Variants of a minibinder against a bacterial DUF3788 family protein

Target, a bacterial DUF3788 family protein: MKSNYKQLLRNPDIQPTSDIIAEALQDANDSYIKFLNELANQDIKLEWRYYTDGKAWLGKGLYKWLGVRGGQKVTTVFWLSIWEGFFKITIYIPEKARDDLFSLPLNNTVKQMINDSKQMGNRLKFFPLVFELNSNESFEQIHILFDFKKSLK

Starting binder and first template: SLEELHAEYEEYFEGKGLEDSEVKEALWDALQDLLDEEEDEDLEAVNEPVSADSAKEFGEFMGVSPERAKALQEAGEEFFDRVLARRRAAR

Predicted structure:
């Protein structure tokens, strides 16, 4: 029998505080806290917002940098959602950059994800890499992908 | 400026009743990445409608209906076309 996984944080009136998230994640919360603590090392800030289309609070991992013309630029490195017992990280990669990922020191599981991910959009072409996490097993791979995403102009 | 373009993007989606959507924000990120990287040749791609499979996968991934996902994707591509036309006219 398969468990049904349920996305949580779906009430716009209930802020996604650390206690609310800890209750949702249960055993995955220790890994979540470690994930958050490591974001500062990568200059990524997490911001939460409620979205009516998906009826959930989502996190955005934002990387702020100064463009060559001196203006502040912001890259959305990843999207974060909270589910019963795990957190989900989604990294959107421009379709044009798909082949460049294969020069990175990624393991075979992630390389298979890249091959299996379908292009979204016709003109605004991108594809998602999705990680459902209840441990830190994939963190090294994810951090490589974050660095890659930050390096895209 | 990119900031002014983003404000136009937000108004365009608001005018279509498509505001307050994470899909809109994901599409903005894709649009700005594409404009920064592919200014000329790839940006002349012919019109292809948003496929039912693409809209369905996008909707399932983002938690919105396929119809909503299609409307959002089409709005993003329409806005993209307007930006391209403006840039080509300015050259």
């Amino acid at each position: 029998m398969k468990s049904n996984y349920k996305q949580l944080l779906r009430n716009p009136d209930i802020q996604p505080t650390s206690d609310i998230i800890a209750e949702a994640l249960q055993d995955a919360n220790d890994s979540y806290i470690k994930f958050l603590n490591e974001l500062a090392n990568q200059d990524i800030k997490l911001e939460w917002r409620y979205y009516t289309d998906g009826k959930a609070w989502l996190g955005k991992g934002l990387y702020k940098w100064l463009g060559v013309r001196g203006g502040q630029k912001v890259t959305t490195v990843f999207w974060l959602s909270i589910w019963e017992g795990f957190f989900k990280i989604t990294i959107y990669i421009p379709e044009k950059a798909r082949d460049d990922l294969f020069s990175l020191p990624l393991n075979n599981t992630v390389k298979q994800m890249i091959n299996d991910s379908k292009q979204m959009g016709n003109r605004l072409k991108f594809f998602p890499l999705v990680f459902e996490l209840n441990s830190n097993e994939s963190f090294e791979q994810i951090h490589i992908l974050f660095d890659f995403k930050k390096s895209l102009k | 400026s990119l900031e002014e373009l983003h404000a136009e993007y937000e108004e365009y989606f608001e005018g279509k009743g498509l505001e307050d959507s994470e899909v809109k924000e994901a599409l903005w990120d894709a649009l700005q990445d594409l404009l920064d990287e592919e200014e000329d040749e790839d940006l002349e791609a012919v019109n292809e409608p948003v496929s039912a499979d693409s809209a369905k996968e996008f909707g399932e991934f983002m938690g919105v209906s396929p119809e909503r996902a299609k409307a959002l994707q089409e709005a993003g591509e329409e806005f993209f076309d307007r930006v391209l036309a403006r840039r080509r006219a300015a050259r």

All structures and binding changes are computed rather than measured, reflecting how a structure prediction model rates each variant's interface.

(1) E22->T/E57->G leaves predicted binding about the same, and the template is kept. At the start of binder helix 2, threonine rests against target Y51, L58 and W79, as glutamate does. In helix 3, glycine gives up the contact with target K118 and only grazes M120. Neither glutamate appears essential.

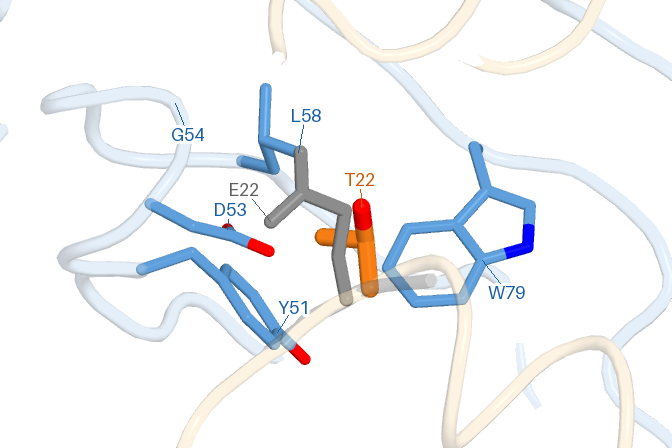
E22->T near target Y51, L58 and W79, with the old side chain gray, the new one orange and target residues blue. In every panel, a dashed line is a polar contact in that particular model; the text goes by what most predictions agree on, which may be fewer bonds.

(2) S21->V/L31->Y is predicted to weaken binding. In the template, loop residue S21 hydrogen-bonds to target D53, and L31 in helix 2 touches target L124. Valine lacks the hydroxyl and tyrosine adds bulk, but the variant cannot be placed reliably, and either change could be responsible.

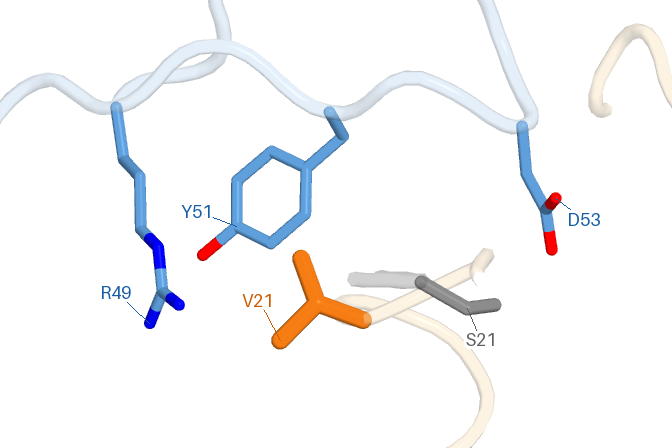
S21->V, overlaid on the template's pose, with target R49, Y51 and D53.

(3) With S21->I alone, predicted binding is weaker. The new contacts are uncertain, but an isoleucine side chain cannot hydrogen-bond to target D53. A small polar residue probably suits this carboxylate better than a branched hydrocarbon does.

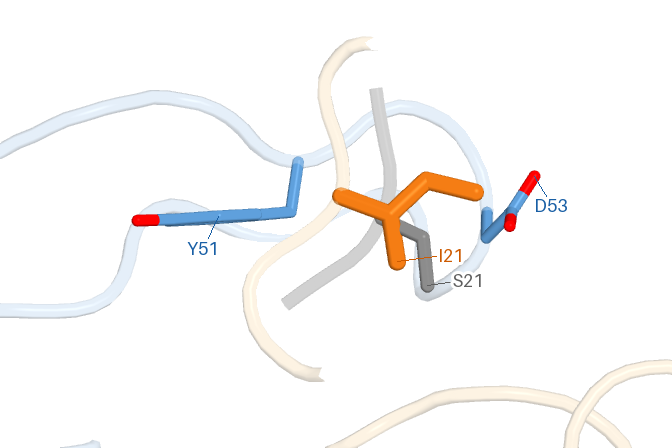
S21->I beside target Y51 and D53.

(4) E25->F/E77->L is predicted to impair binding. Binder E25, in helix 2, forms salt bridges with target R49 and K60 and a hydrogen bond with Y51, while E77, in helix 4, bonds to the backbone of target N122 and R123. Neither new side chain can make such bonds, although the modelled placement is unreliable and the two effects cannot be separated.

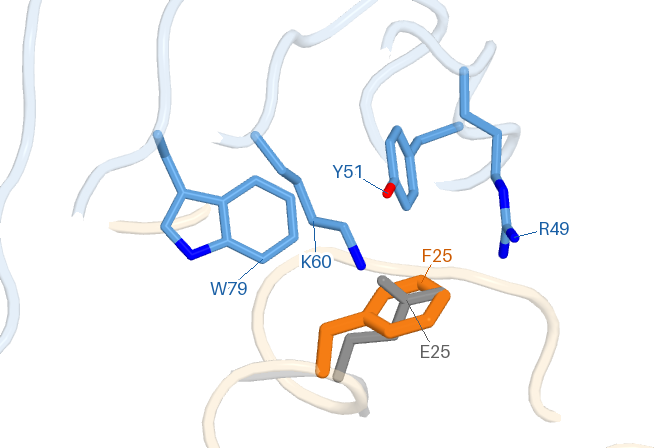
E25->F among target R49, Y51, K60 and W79.

(5) V50->Y is predicted to be damaging. This binder loop valine only brushes target N122, and the variant has no well-defined placement, so the contacts do not explain the result. The larger ring might disturb neighboring binder residues E48 and P49, whose backbones bond to N122.

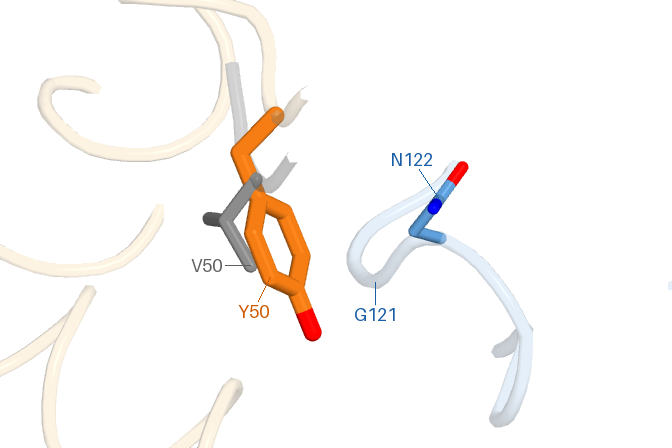
V50->Y near target G121 and N122.

(6) Predicted binding is weaker with E25->A. The variant's position on the target is uncertain, but a methyl group cannot pair with target R49 and K60 or hydrogen-bond to Y51, and it offers less surface to W79. This single change suggests that binder E25 matters in its own right.

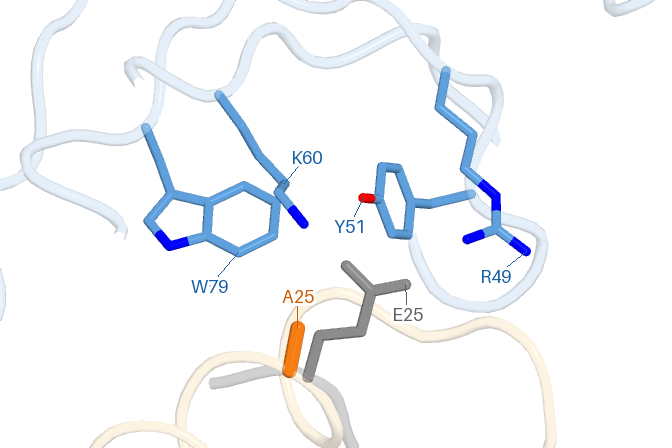
E25->A with target R49, Y51, K60 and W79.

(7) F58->Y/E77->L is predicted to weaken binding. Binder F58, in helix 3, lies against target M120 and F126, a nonpolar setting that may not suit a hydroxyl. Leucine again removes the carboxylate that bonds to the target backbone at N122 and R123. No dependable structure emerges, and neither change is isolated.

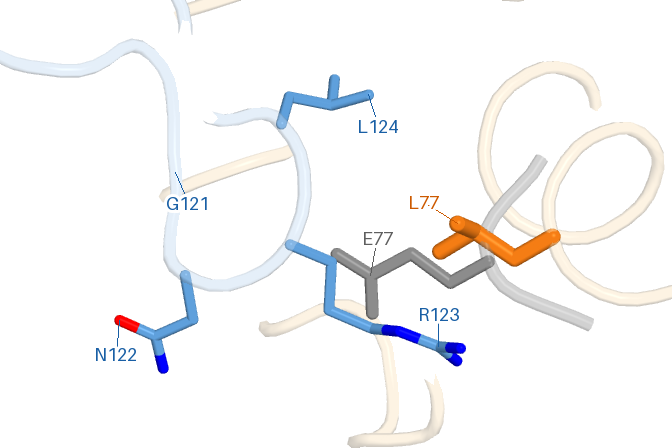
E77->L beside the target loop from G121 to L124.

(8) E22->P is predicted to strengthen binding greatly, and this variant becomes the template. Proline keeps the contacts with target Y51, L58 and W79 and adds one with D53. Nearby, binder D20 trades one hydrogen bond to target T52 for bonds to the backbone of T52 and D53. Binder A26 now meets target W79, while F61 leaves target Y92. Proline suits the first turn of a helix and may steady the preceding loop while presenting a nonpolar ring to the aromatic patch. Removing the charge alone seems insufficient, since the threonine-bearing variant 1 shows no gain.

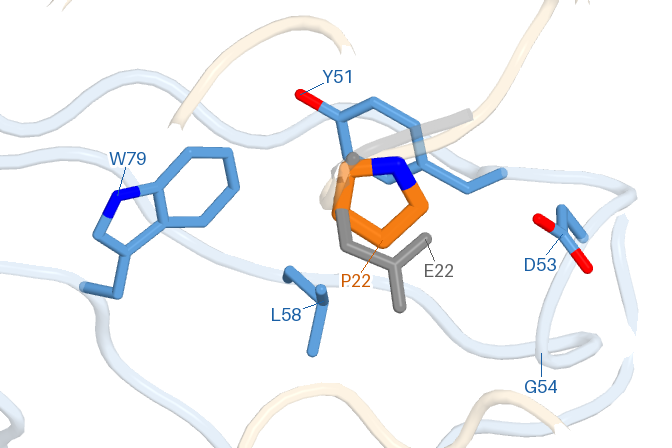
E22->P with target Y51, D53, L58 and W79.

(9) D20->E is predicted to impair binding. The longer loop residue retains the salt bridge with target R49 and the backbone bond with D53, but loses its hydrogen bonds and close contact with T52. The extra methylene probably carries the carboxylate beyond the threonine.

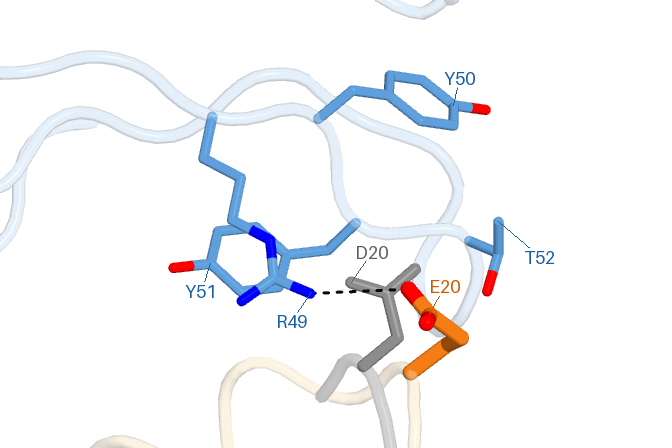
D20->E alongside target R49, Y51 and T52.

(10) With D29->I/R68->L, predicted binding is far weaker. In the template, D29 in helix 2 hydrogen-bonds to target T76, and R68 in helix 4 forms a salt bridge with target D53. Nonpolar side chains can supply neither interaction, which plausibly explains the loss, but the variant's placement is unresolved and each change's share is unknown.

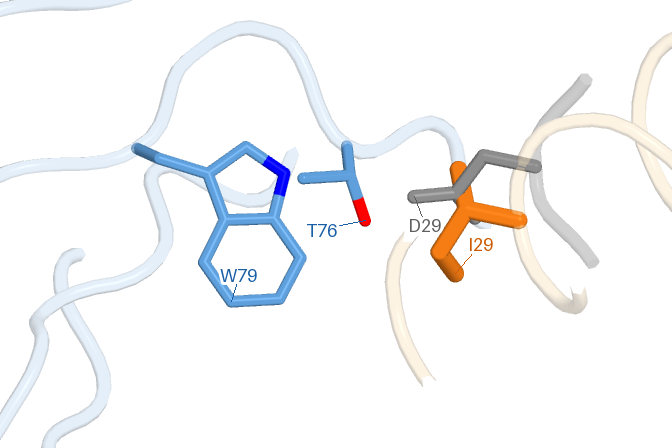
D29->I near target T76 and W79.

(11) F61->L/Q73->M is predicted to improve binding, and both changes enter the template. In helix 3, phenylalanine touches target M120, P128 and V130, whereas leucine sits against Y92 and P128, and binder E57 now reaches M120. Position 73, in helix 4, only skims target M120 and G121 with either side chain. A better fit around leucine is a reasonable explanation, but a contribution from methionine cannot be excluded.

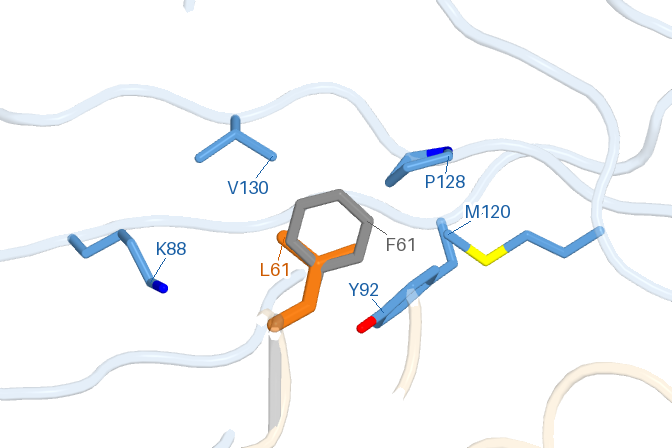
F61->L among target Y92, M120, P128 and V130.

(12) V23->I/F58->M is predicted to be tolerated, without a gain, and the template stays. Binder position 23 makes no lasting target contact in either form. Methionine at 58 meets the same target residues as phenylalanine, Y92, M120 and F126, suggesting that a flexible nonpolar chain can stand in for the ring.

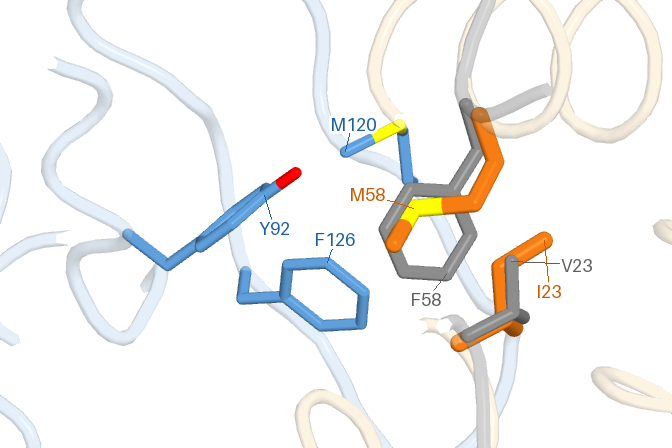
V23->I/F58->M with target Y92, M120 and F126.

(13) P22->E/A45->R is predicted to be highly damaging. Glutamate still touches target Y51, L58 and W79, but brings a negative charge close to D53. Binder loop position 45 has only marginal contact with target R123 before and after. Given variant 8, losing the proline is probably the main cause.

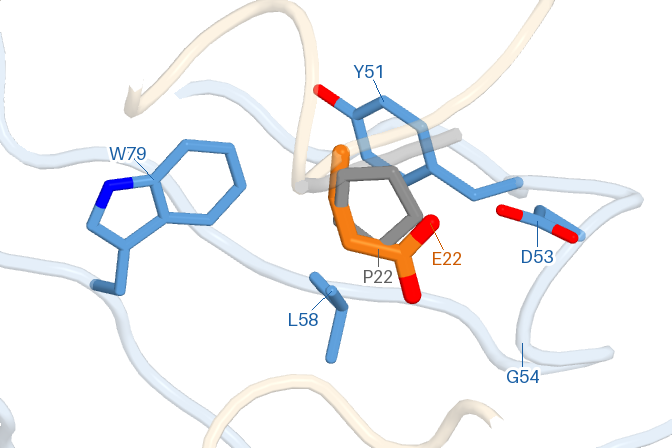
P22->E with target Y51, D53, L58 and W79.

(14) Predicted binding is weaker with L27->K in helix 2. Lysine keeps leucine's contacts with target L124 and F126 and adds a hydrogen bond to the L124 backbone. That bond may not repay the cost of placing a charge among nonpolar groups. Binder E25 and E57 also lose packing against target K60 and M120, respectively, although binder L61 gains contact with M120.

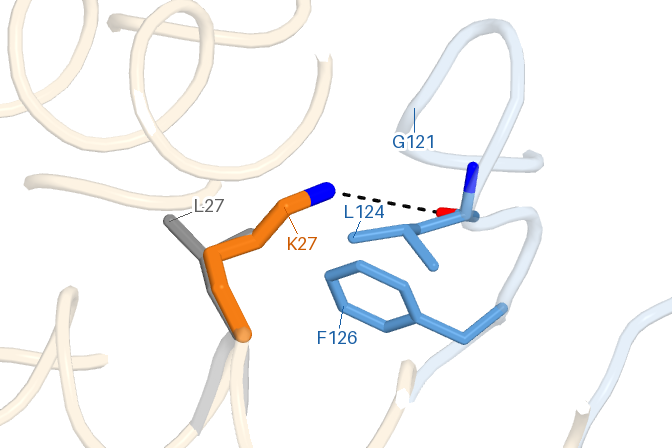
L27->K beside target L124 and F126.

(15) S54->T/E77->A leaves predicted binding essentially unchanged and is not carried forward. Alanine still touches target R123 but loses glutamate's hydrogen bonds to the backbone of N122, R123 and L124. In helix 3, threonine settles against target M120, which serine scarcely reaches. Either those bonds are dispensable or the new contact offsets their loss.

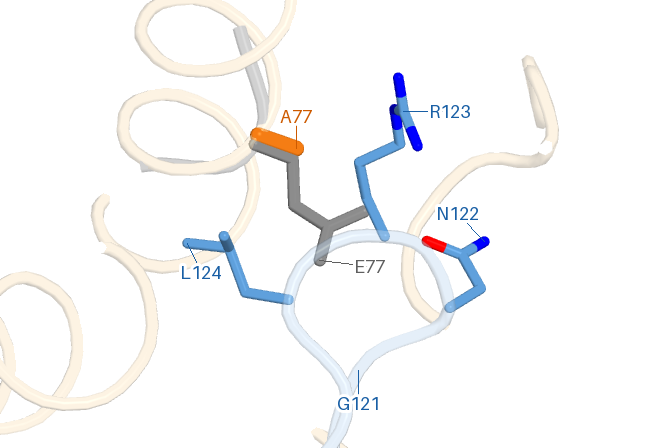
E77->A next to target N122, R123 and L124.

(16) E39->D is predicted to be neutral, so the template is retained. Neither acid makes a persistent target contact from this binder loop, and the charge is conserved. Elsewhere, binder E37 gains packing against target K96 and binder Q32 loses its bond to the target V74 backbone, with no evident net effect.

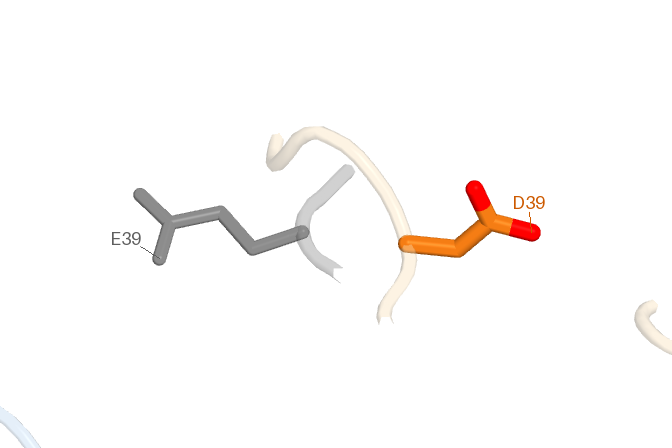
E39->D, with the template overlaid on the variant's pose and no target residue near enough to draw.

(17) With D20->N, predicted binding is about the same, and aspartate stays. Asparagine gives up the salt bridge with target R49 and the bond to the T52 backbone, but still nestles against T52 and hydrogen-bonds to it. Together with variant 9, this suggests that length and fit to T52 matter more here than charge.

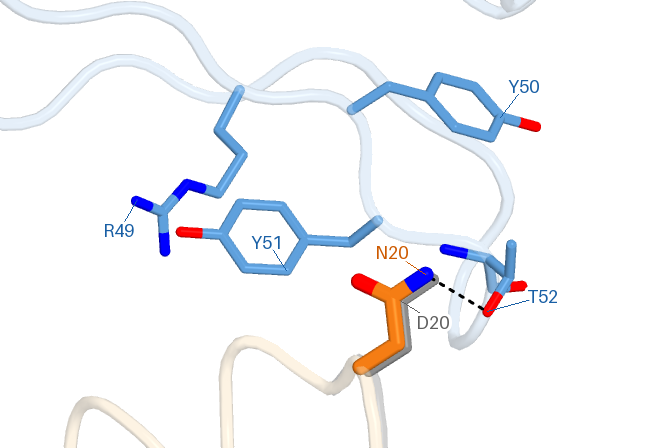
D20->N alongside target R49, Y51 and T52.

(18) D33->E/G76->A is predicted to be tolerated but brings no advantage and is not adopted. Either acid at position 33, in helix 2, touches target P94 and forms a salt bridge with K149, so this site appears to accept extra length. Position 76, in helix 4, remains at the fringe of target L124.

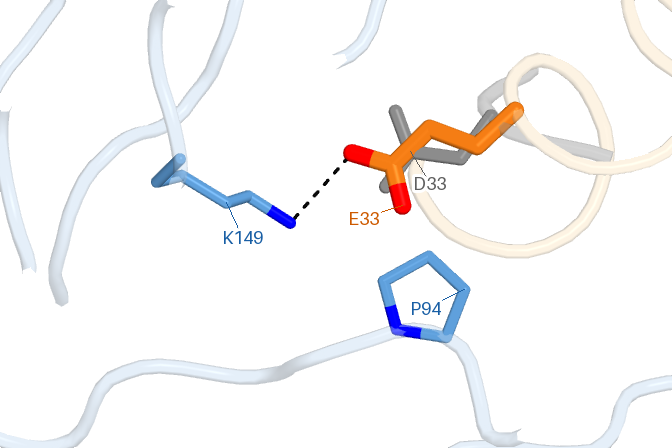
D33->E with target P94 and K149.

The best design overall is variant 11, which carries E22->P/F61->L/Q73->M and has far stronger predicted binding than the starting binder.

Its sequence: SLEELHAEYEEYFEGKGLEDSPVKEALWDALQDLLDEEEDEDLEAVNEPVSADSAKEFGELMGVSPERAKALMEAGEEFFDRVLARRRAAR

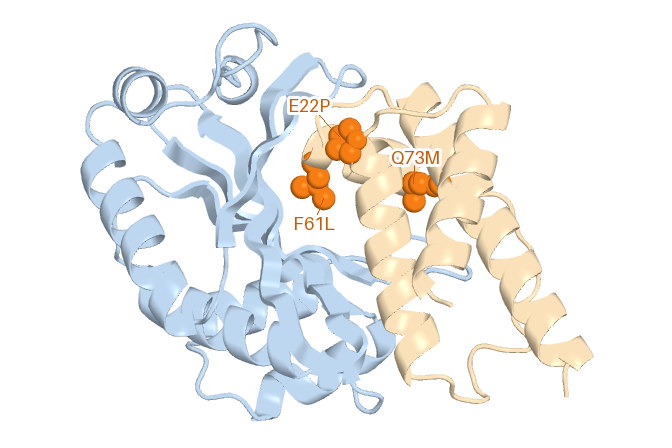
The final complex, with the target pale blue, the binder pale orange and the side chains from E22->P/F61->L/Q73->M as orange spheres.

Against this target, the predictions most clearly favor proline at binder position 22, facing target Y51, L58 and W79. Around it they favor well-matched polar groups: a short aspartate or asparagine at 20 for target T52, serine at 21 for target D53, and glutamate at 25 for target R49 and K60. Binder D29 and R68 are best kept, although they are tested only as a pair.

The target surface formed by Y92, M120, L124, F126 and P128 is predicted to prefer nonpolar partners: leucine at binder position 27, phenylalanine or methionine at 58, and leucine at 61, whose benefit is seen only together with M73. The predictions argue against glutamate at 20 or 22, branched nonpolar residues at 21, loss of the acid at 25, lysine at 27 and tyrosine at 50.